# Tuning an antibody against a BrnT family toxin

The target is a bacterial BrnT family toxin: MDFEWDNDKQESNLQKHGVDFLDAVRIFSNPVLEWVDNRKDYGEKRIMTIGYDDENYFIVVSTWRGKNRRVISAWKAGTDEKEKYHQYFS

The starting antibody Fv, numbered sequentially along each chain: VH: QVQLQQSGPRLVRPSQTLSLTCAISGDSITEVSEIWSWIRQSPSRGLEWLGRTILSSGTYNYYAVSVKSRITVNPDTSRNQFTLQLNSVTPEDTALYYCARATLQSIGTEIYEYWGQGTLVTVSS VL: QSALTQPASVSGSPGQSITISCTGTSSDIGKYDYVSWYQQHPDKAPKVLLYDDSKRPSGVSSRFSGSKSGNTASLTISGLQAEDQADYHCSSHAKKNNTVFGGGTKLTVL

Backbone model:
Amino acid sequence: MDFEWDNDKQESNLQKHGVDFLDAVRIFSNPVLEWVDNRKDYGEKRIMTIGYDDENYFIVVSTWRGKNRRVISAWKAGTDEKEKYHQYFS
Amino acid sequence: QVQLQQSGPRLVRPSQTLSLTCAISGDSITEVSEIWSWIRQSPSRGLEWLGRTILSSGTYNYYAVSVKSRITVNPDTSRNQFTLQLNSVTPEDTALYYCARATLQSIGTEIYEYWGQGTLVTVSS
Amino acid sequence: QSALTQPASVSGSPGQSITISCTGTSSDIGKYDYVSWYQQHPDKAPKVLLYDDSKRPSGVSSRFSGSKSGNTASLTISGLQAEDQADYHCSSHAKKNNTVFGGGTKLTVL
């Protein structure tokens, strides 16, 4: 799976959430849970993903551009979200 | 629209293996996690979840503790099918068996929106 | 028996409201365990009514509402109609990646 993103979005995400997109996408090497992001009508289908890498848990928002996953935002998962992830993968 | 079609025997002898197949057709739910489950409903009991396959970044199978030693779920994602095998059945395994497919609405919330037609399996000599 | 406890039956008259309870242990309906509700008419597969404790799928009437407090979830049906006569099941995603169901509640509309 190949990733892409807007460099301005990566910089703003790092400032806002403290998360580098390069670190966040490492979750895709481990089991993930994915669902449709229905928080807004974005004019495109957006996917929310939770997963982990090296004890860090991230939420990644993305959309598909062909075979590339375009990363839009990412942040560290909270305690509640980590616990729910472990109810599926333990 | 998604449809789940079940097939398999309706009568199984005690100690044999119960095998059921669920074929999924219609719109593909891609780009999100899918959960394929077997759920049974006994004549004297309510609904009982037996096991699930989580289709996400990989394929992950989980089984109810009550049947864990006897059950296998075999997903075939290339054919949009999955099978249930329940070994060493007894009359207590007599039930209406459903396959069902869920997606997540949020983390920790699964909705079984699509159900097969049900297969009443009798375990009797 | 079932991991989640529901009353075996409830009844109401057309136009009334009724509530069906669903109680589990903290391991079956805890802080992180979302509750779903299913309606099942005779000889039919269950149909989702509510998920995530209180959310309705598209096409489900706003007469169906849900809540959760402590280890008890509740389904409320307002403005009862004859077609509401059915079995109602609650479910929760329990620990160790299990799904658990209640024993079911038969609703009779008199």

Every structure here, and every judgment of whether binding rises, falls or holds, is computed rather than measured.

## Candidate 1

What does heavy-chain I35->V/L104->E do to binding?

Result: It greatly weakens predicted binding. Heavy-chain L104, in CDR-H3, rests against target L33, W35 and Y88, while heavy-chain I35 only grazes Y88. The candidate has no reliable pose, but a charge among these hydrophobic side chains is plausibly costly.

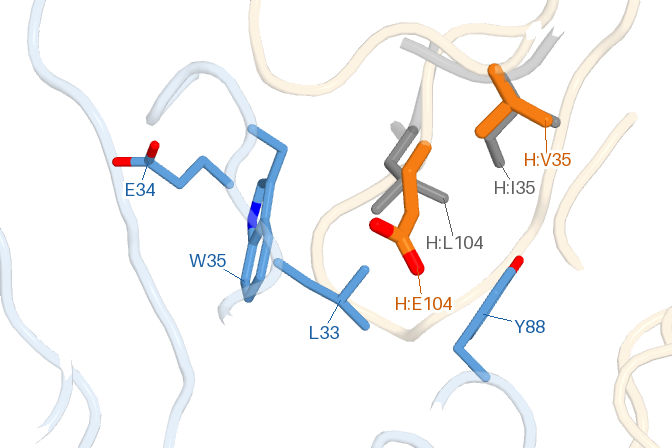
Heavy-chain I35->V/L104->E, overlaid on the baseline pose near target L33, W35 and Y88, with old side chains gray, new ones orange and target residues blue. Throughout, dashed lines are the polar contacts of just the one model drawn; a bond that most other predictions lack is treated as absent in the text.

## Candidate 2

Does heavy-chain I107->W/T109->Y with light-chain H93->Y make a weaker binder?

Result: Yes, a much weaker one is predicted. Heavy-chain I107 nestles among target L33, W35, I50, E81, K84 and Y85, and both other positions lie by target Y88. Three larger aromatics may crowd this area, though no dependable pose shows it.

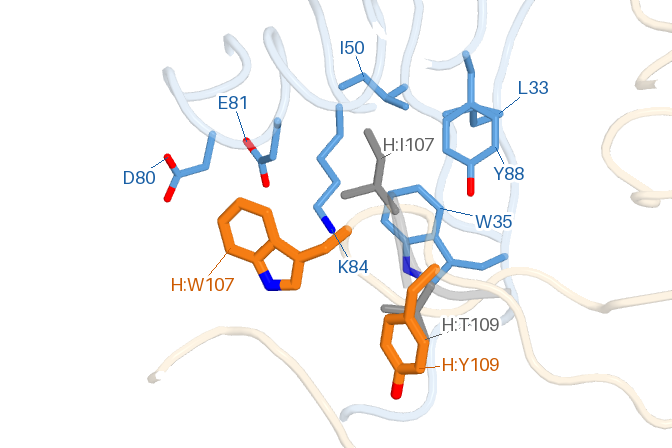
Heavy-chain I107->W/T109->Y near target W35, I50, K84 and Y88.

## Candidate 3

What's the verdict on heavy-chain I107->D with light-chain Y32->T/N97->L?

Result: Unfavorable, with far weaker modelled binding. In the baseline, light-chain Y32 hydrogen-bonds to target D80, and light-chain N97 to the backbone of target Q87 and Y88. The new pose is uncertain, but aspartate probably suits neither the hydrophobic surroundings of heavy-chain 107 nor nearby target E81.

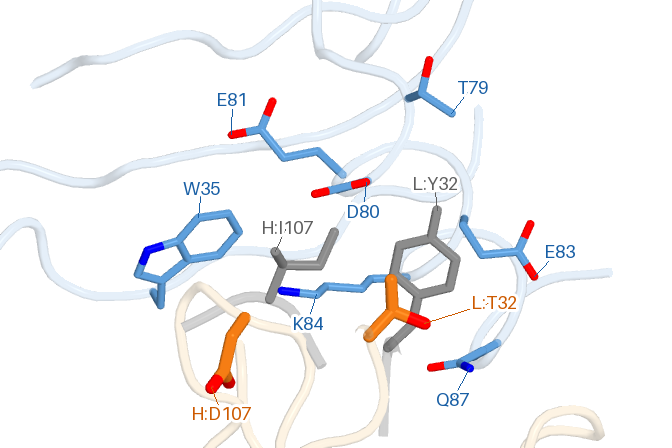
Heavy-chain I107->D and light-chain Y32->T, overlaid on the baseline pose near target W35, D80, E81 and K84.

## Candidate 4

True or false: heavy-chain E31->L/L104->N binds less tightly than the baseline.

Result: True, predicted binding falls steeply. Leucine cannot keep heavy-chain E31's salt bridge to target K45, and asparagine is a polar replacement beside target L33 and W35. Either could matter, and the binder cannot be placed with confidence.

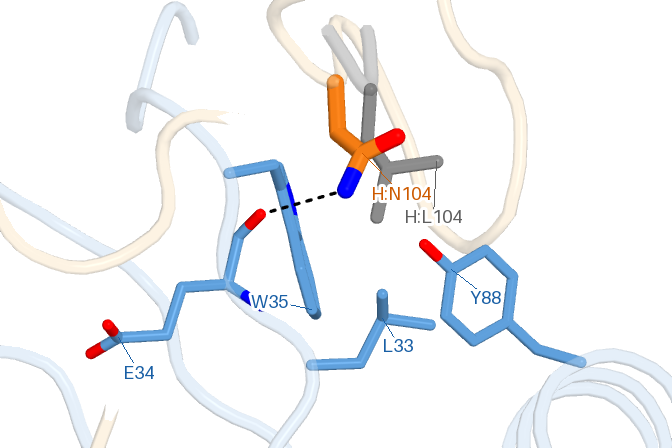
Heavy-chain L104->N near target L33, W35 and Y88.

## Candidate 5

What does heavy-chain S56->W/I107->Q with light-chain Y32->K do to binding?

Result: It sharply weakens computed binding. Heavy-chain S56, which hydrogen-bonds to the backbone of target V32, becomes bulky, and heavy-chain 107 turns polar. Light-chain 32 loses its ring against target D80 and K84. Without a trustworthy pose, all three remain suspects.

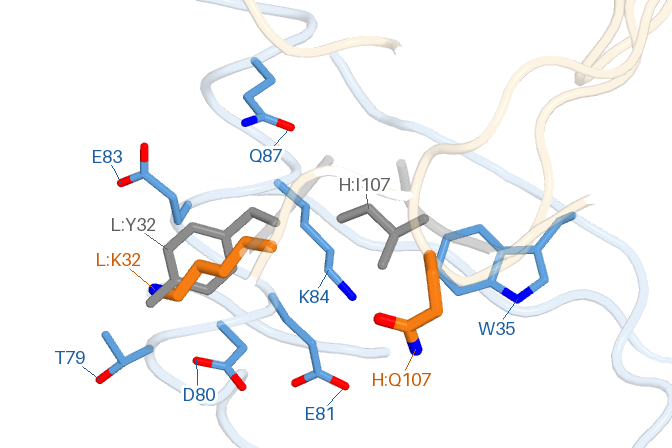
Heavy-chain I107->Q and light-chain Y32->K, overlaid on the baseline pose near target W35, D80 and K84.

## Candidate 6

Does heavy-chain I54->L/E110->P make a weaker binder?

Result: Yes, it is predicted to. Heavy-chain L54 keeps contact with target Y88 and F89 and adds L33, but proline gives up heavy-chain E110's hydrogen bond to target Y88. That loss, or a stiffer CDR-H3, may outweigh the added packing.

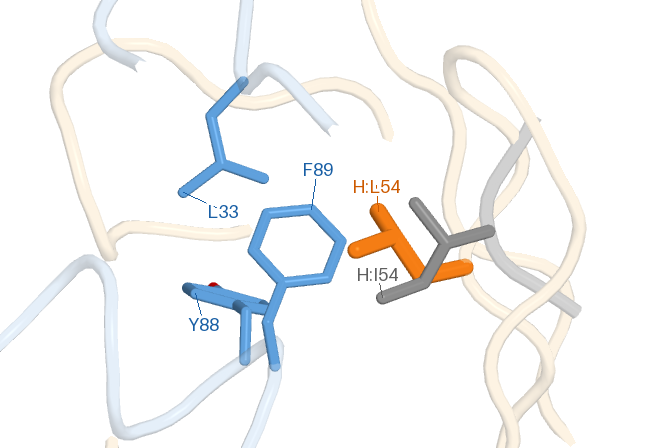
Heavy-chain I54->L near target L33, Y88 and F89.

## Candidate 7

What's the verdict on heavy-chain I107->M with light-chain N97->L?

Result: Unfavorable, with weaker binding expected. Methionine keeps most of isoleucine's neighbors, trading target E81 for Y88. Light-chain L97 still touches target Q87 and Y88 but no longer hydrogen-bonds to their backbone, a plausible cost. Light-chain Y32 and H93 also lose some packing.

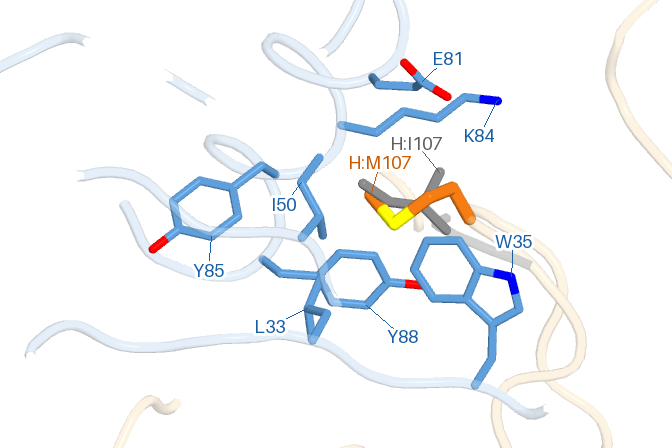
Heavy-chain I107->M among target L33, W35, I50, K84 and Y85.

## Candidate 8

True or false: heavy-chain S106->V/I107->P binds less tightly than the baseline.

Result: True, modelled binding is weaker. The pose shifts, and heavy-chain P107 touches only target D80, while heavy-chain V106 takes over contact with W35, E81 and K84. Neither reaches target L33, I50 or Y85, suggesting that valine only partly replaces the lost isoleucine.

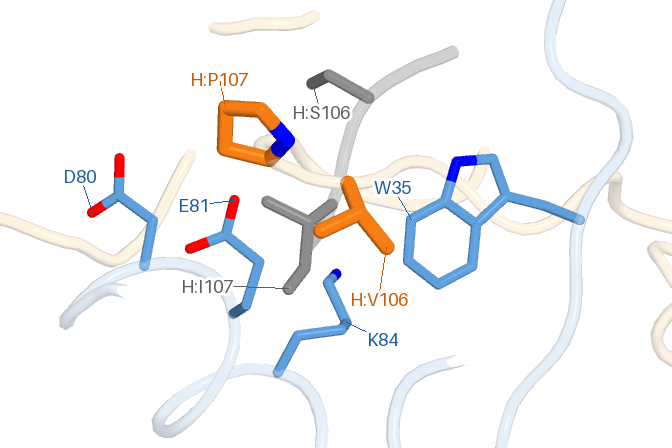
Heavy-chain S106->V/I107->P near target W35, D80, E81 and K84, with the baseline overlaid on the new pose.

## Candidate 9

What does heavy-chain S57->A/G108->S with light-chain H93->L do to binding?

Result: It weakens predicted binding greatly. Alanine lacks the hydroxyl with which heavy-chain S57 bonds to the backbone of target N30 and V32. Heavy-chain S108 only brushes target K84, and light-chain L93 loses target Q87. Heavy-chain S33 also drops a bond to target E34's backbone. These losses apparently outweigh a new salt bridge from light-chain D33 to target K84.

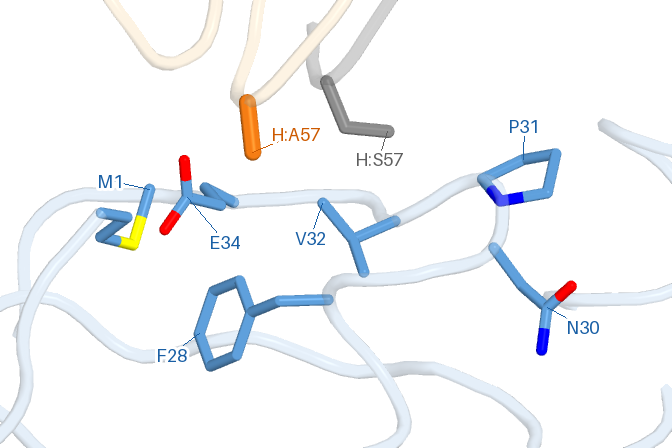
Heavy-chain S57->A near target F28, N30 and V32.

## Candidate 10

Does heavy-chain S57->Q/G108->D make a weaker binder?

Result: No, it is predicted to be stronger, and becomes the baseline. The longer glutamine hydrogen-bonds to the backbone of target F28 and N30, where serine reached N30 and V32. Aspartate forms a salt bridge with target K84, which glycine scarcely met. Both plausibly help, even as heavy-chain I107 loses contact with target L33 and Y85.

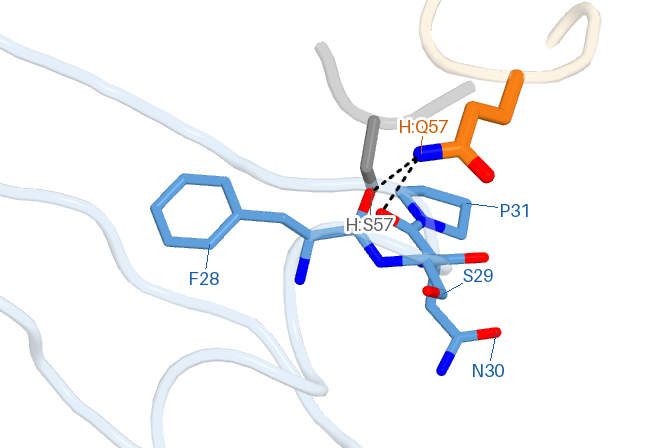
Heavy-chain S57->Q near target F28, S29, N30 and P31, with the earlier binder overlaid on the new pose.

## Candidate 11

What's the verdict on heavy-chain L104->P/T109->A with light-chain D28->N?

Result: Unfavorable, with much weaker computed binding. Proline keeps target L33 but loses W35, and heavy-chain E110 stops packing against target Y88. The other two mutated positions have no stable target contact before or after. The contacts do not readily explain so large a drop.

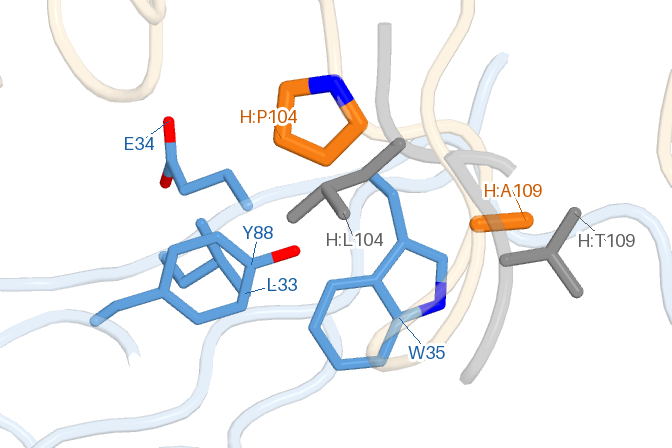
Heavy-chain L104->P/T109->A near target L33, W35 and Y88.

## Candidate 12

True or false: heavy-chain I54->L/L104->P/I107->L binds less tightly than the baseline.

Result: False; predicted binding is tighter, and all three mutations join the baseline. Heavy-chain L54 adds target F89 to its contact with Y88, while heavy-chain L107 retains target W35, I50, E81 and K84. Leucine's different branching may fit better. Heavy-chain P104 again touches only target L33, so the proline of candidate 11 is tolerated in different company.

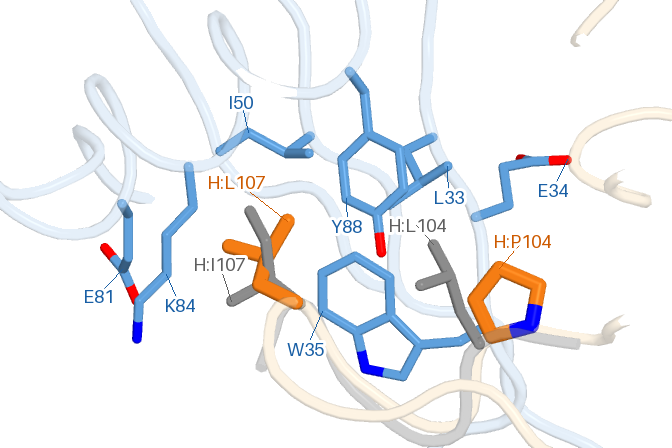
Heavy-chain L104->P/I107->L near target L33, W35, I50 and K84.

## Candidate 13

What does heavy-chain S56->Q/T103->V do to binding?

Result: It weakens modelled binding. Glutamine keeps serine's contact with target P31 and its bond to the V32 backbone, but leans on V32 instead of F89. Heavy-chain 103 makes no lasting target contact either way. Lost F89 packing or an indirect loop effect could be responsible.

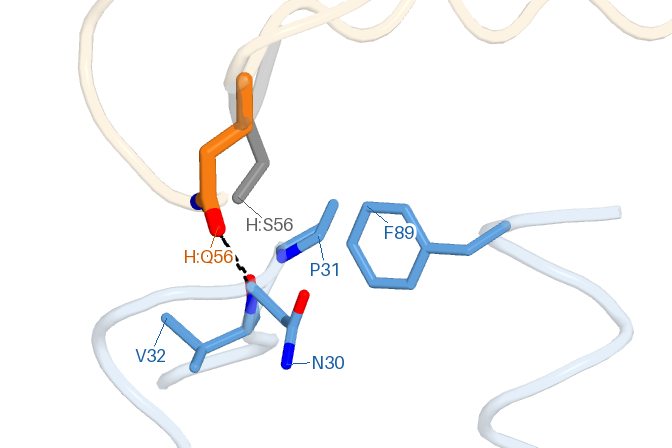
Heavy-chain S56->Q near target N30, P31, V32 and F89.

## Candidate 14

Does heavy-chain Y60->L with light-chain K96->N make a weaker binder?

Result: Yes, far weaker by prediction. Heavy-chain Y60 lies against target P31 and F89, whereas light-chain K96 only skims target Q87. No reliable pose emerges, but proline and phenylalanine pair well with aromatic rings, making the lost tyrosine the likelier cause.

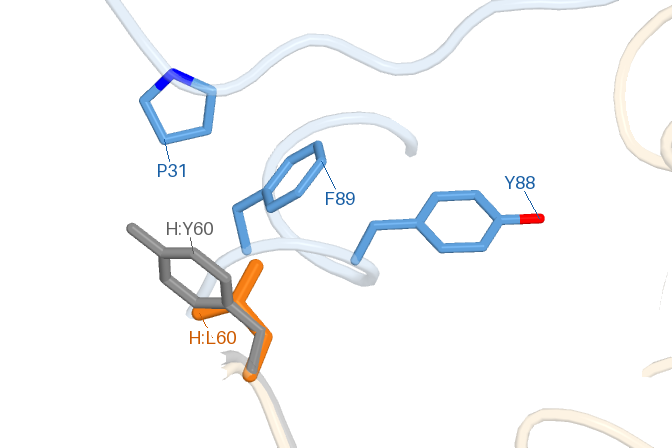
Heavy-chain Y60->L, overlaid on the baseline pose near target P31, Y88 and F89.

## Candidate 15

What's the verdict on heavy-chain S56->Q with light-chain K95->T?

Result: Unfavorable, with weaker predicted binding. This time glutamine keeps target P31 and F89 but loses the bond to the V32 backbone. Neither residue at light-chain 95 steadily touches the target. Together with candidate 13, this suggests that compact serine manages both the bond and the F89 contact, while glutamine sacrifices one.

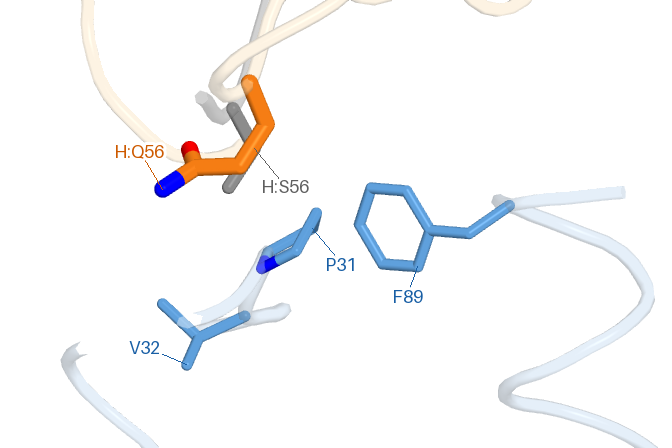
Heavy-chain S56->Q near target P31, V32 and F89.

## Candidate 16

True or false: heavy-chain L54->I/Y60->W binds less tightly than the baseline.

Result: False; computed binding is roughly equal, and the baseline stays. Isoleucine retains target Y88 and F89, while tryptophan keeps P31 and F89 and adds S90. That gain may be offset as heavy-chain Q57 loses its bond to target N30 and heavy-chain E110 its packing against target Y88.

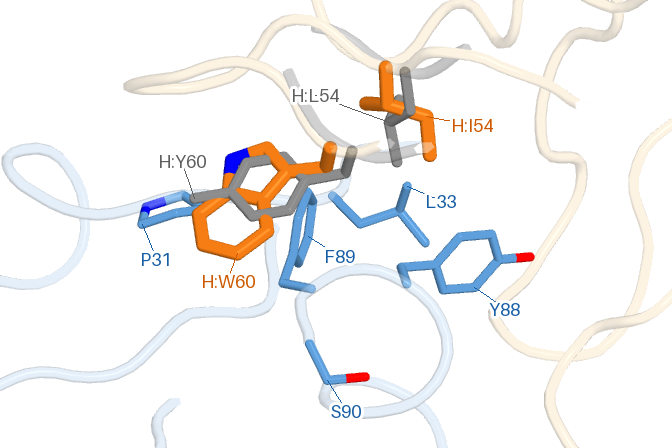
Heavy-chain L54->I/Y60->W near target P31, Y88, F89 and S90.

## What this target wants

Candidate 12 is the best design, predicted to bind far better than the start. It carries heavy-chain I54->L/S57->Q/L104->P/I107->L/G108->D.

Its sequence: VH: QVQLQQSGPRLVRPSQTLSLTCAISGDSITEVSEIWSWIRQSPSRGLEWLGRTLLSQGTYNYYAVSVKSRITVNPDTSRNQFTLQLNSVTPEDTALYYCARATPQSLDTEIYEYWGQGTLVTVSS VL: QSALTQPASVSGSPGQSITISCTGTSSDIGKYDYVSWYQQHPDKAPKVLLYDDSKRPSGVSSRFSGSKSGNTASLTISGLQAEDQADYHCSSHAKKNNTVFGGGTKLTVL

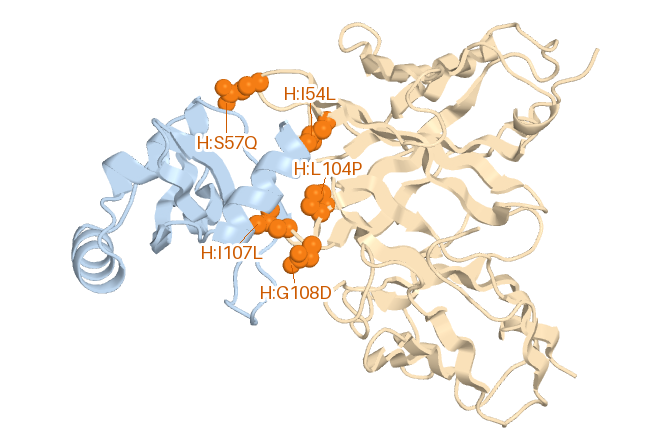
The final complex, with the target pale blue, the binder pale orange and side chains that differ from the start as orange spheres.

Because the mutations come in groups, single-position preferences are inferences. In CDR-H3, the predictions favor a branched hydrophobic residue at heavy-chain 107 against target W35 and I50, an aspartate at 108 facing target K84, and a glutamate at 110 bonded to target Y88. Heavy-chain 104 suits a nonpolar residue against target L33, with proline depending on context.

In CDR-H2, they favor leucine or isoleucine at heavy-chain 54 against target Y88 and F89, and an aromatic at 60 against target P31 and F89. Serine at heavy-chain 56 and glutamine at 57 hydrogen-bond to the target's backbone, as does light-chain N97.

The predictions disfavor combinations that make heavy-chain 104 or 107 polar or charged, put tryptophan or proline at 107, enlarge 56, remove the ring at 60, or give up hydrogen bonds to the target's backbone without replacing them.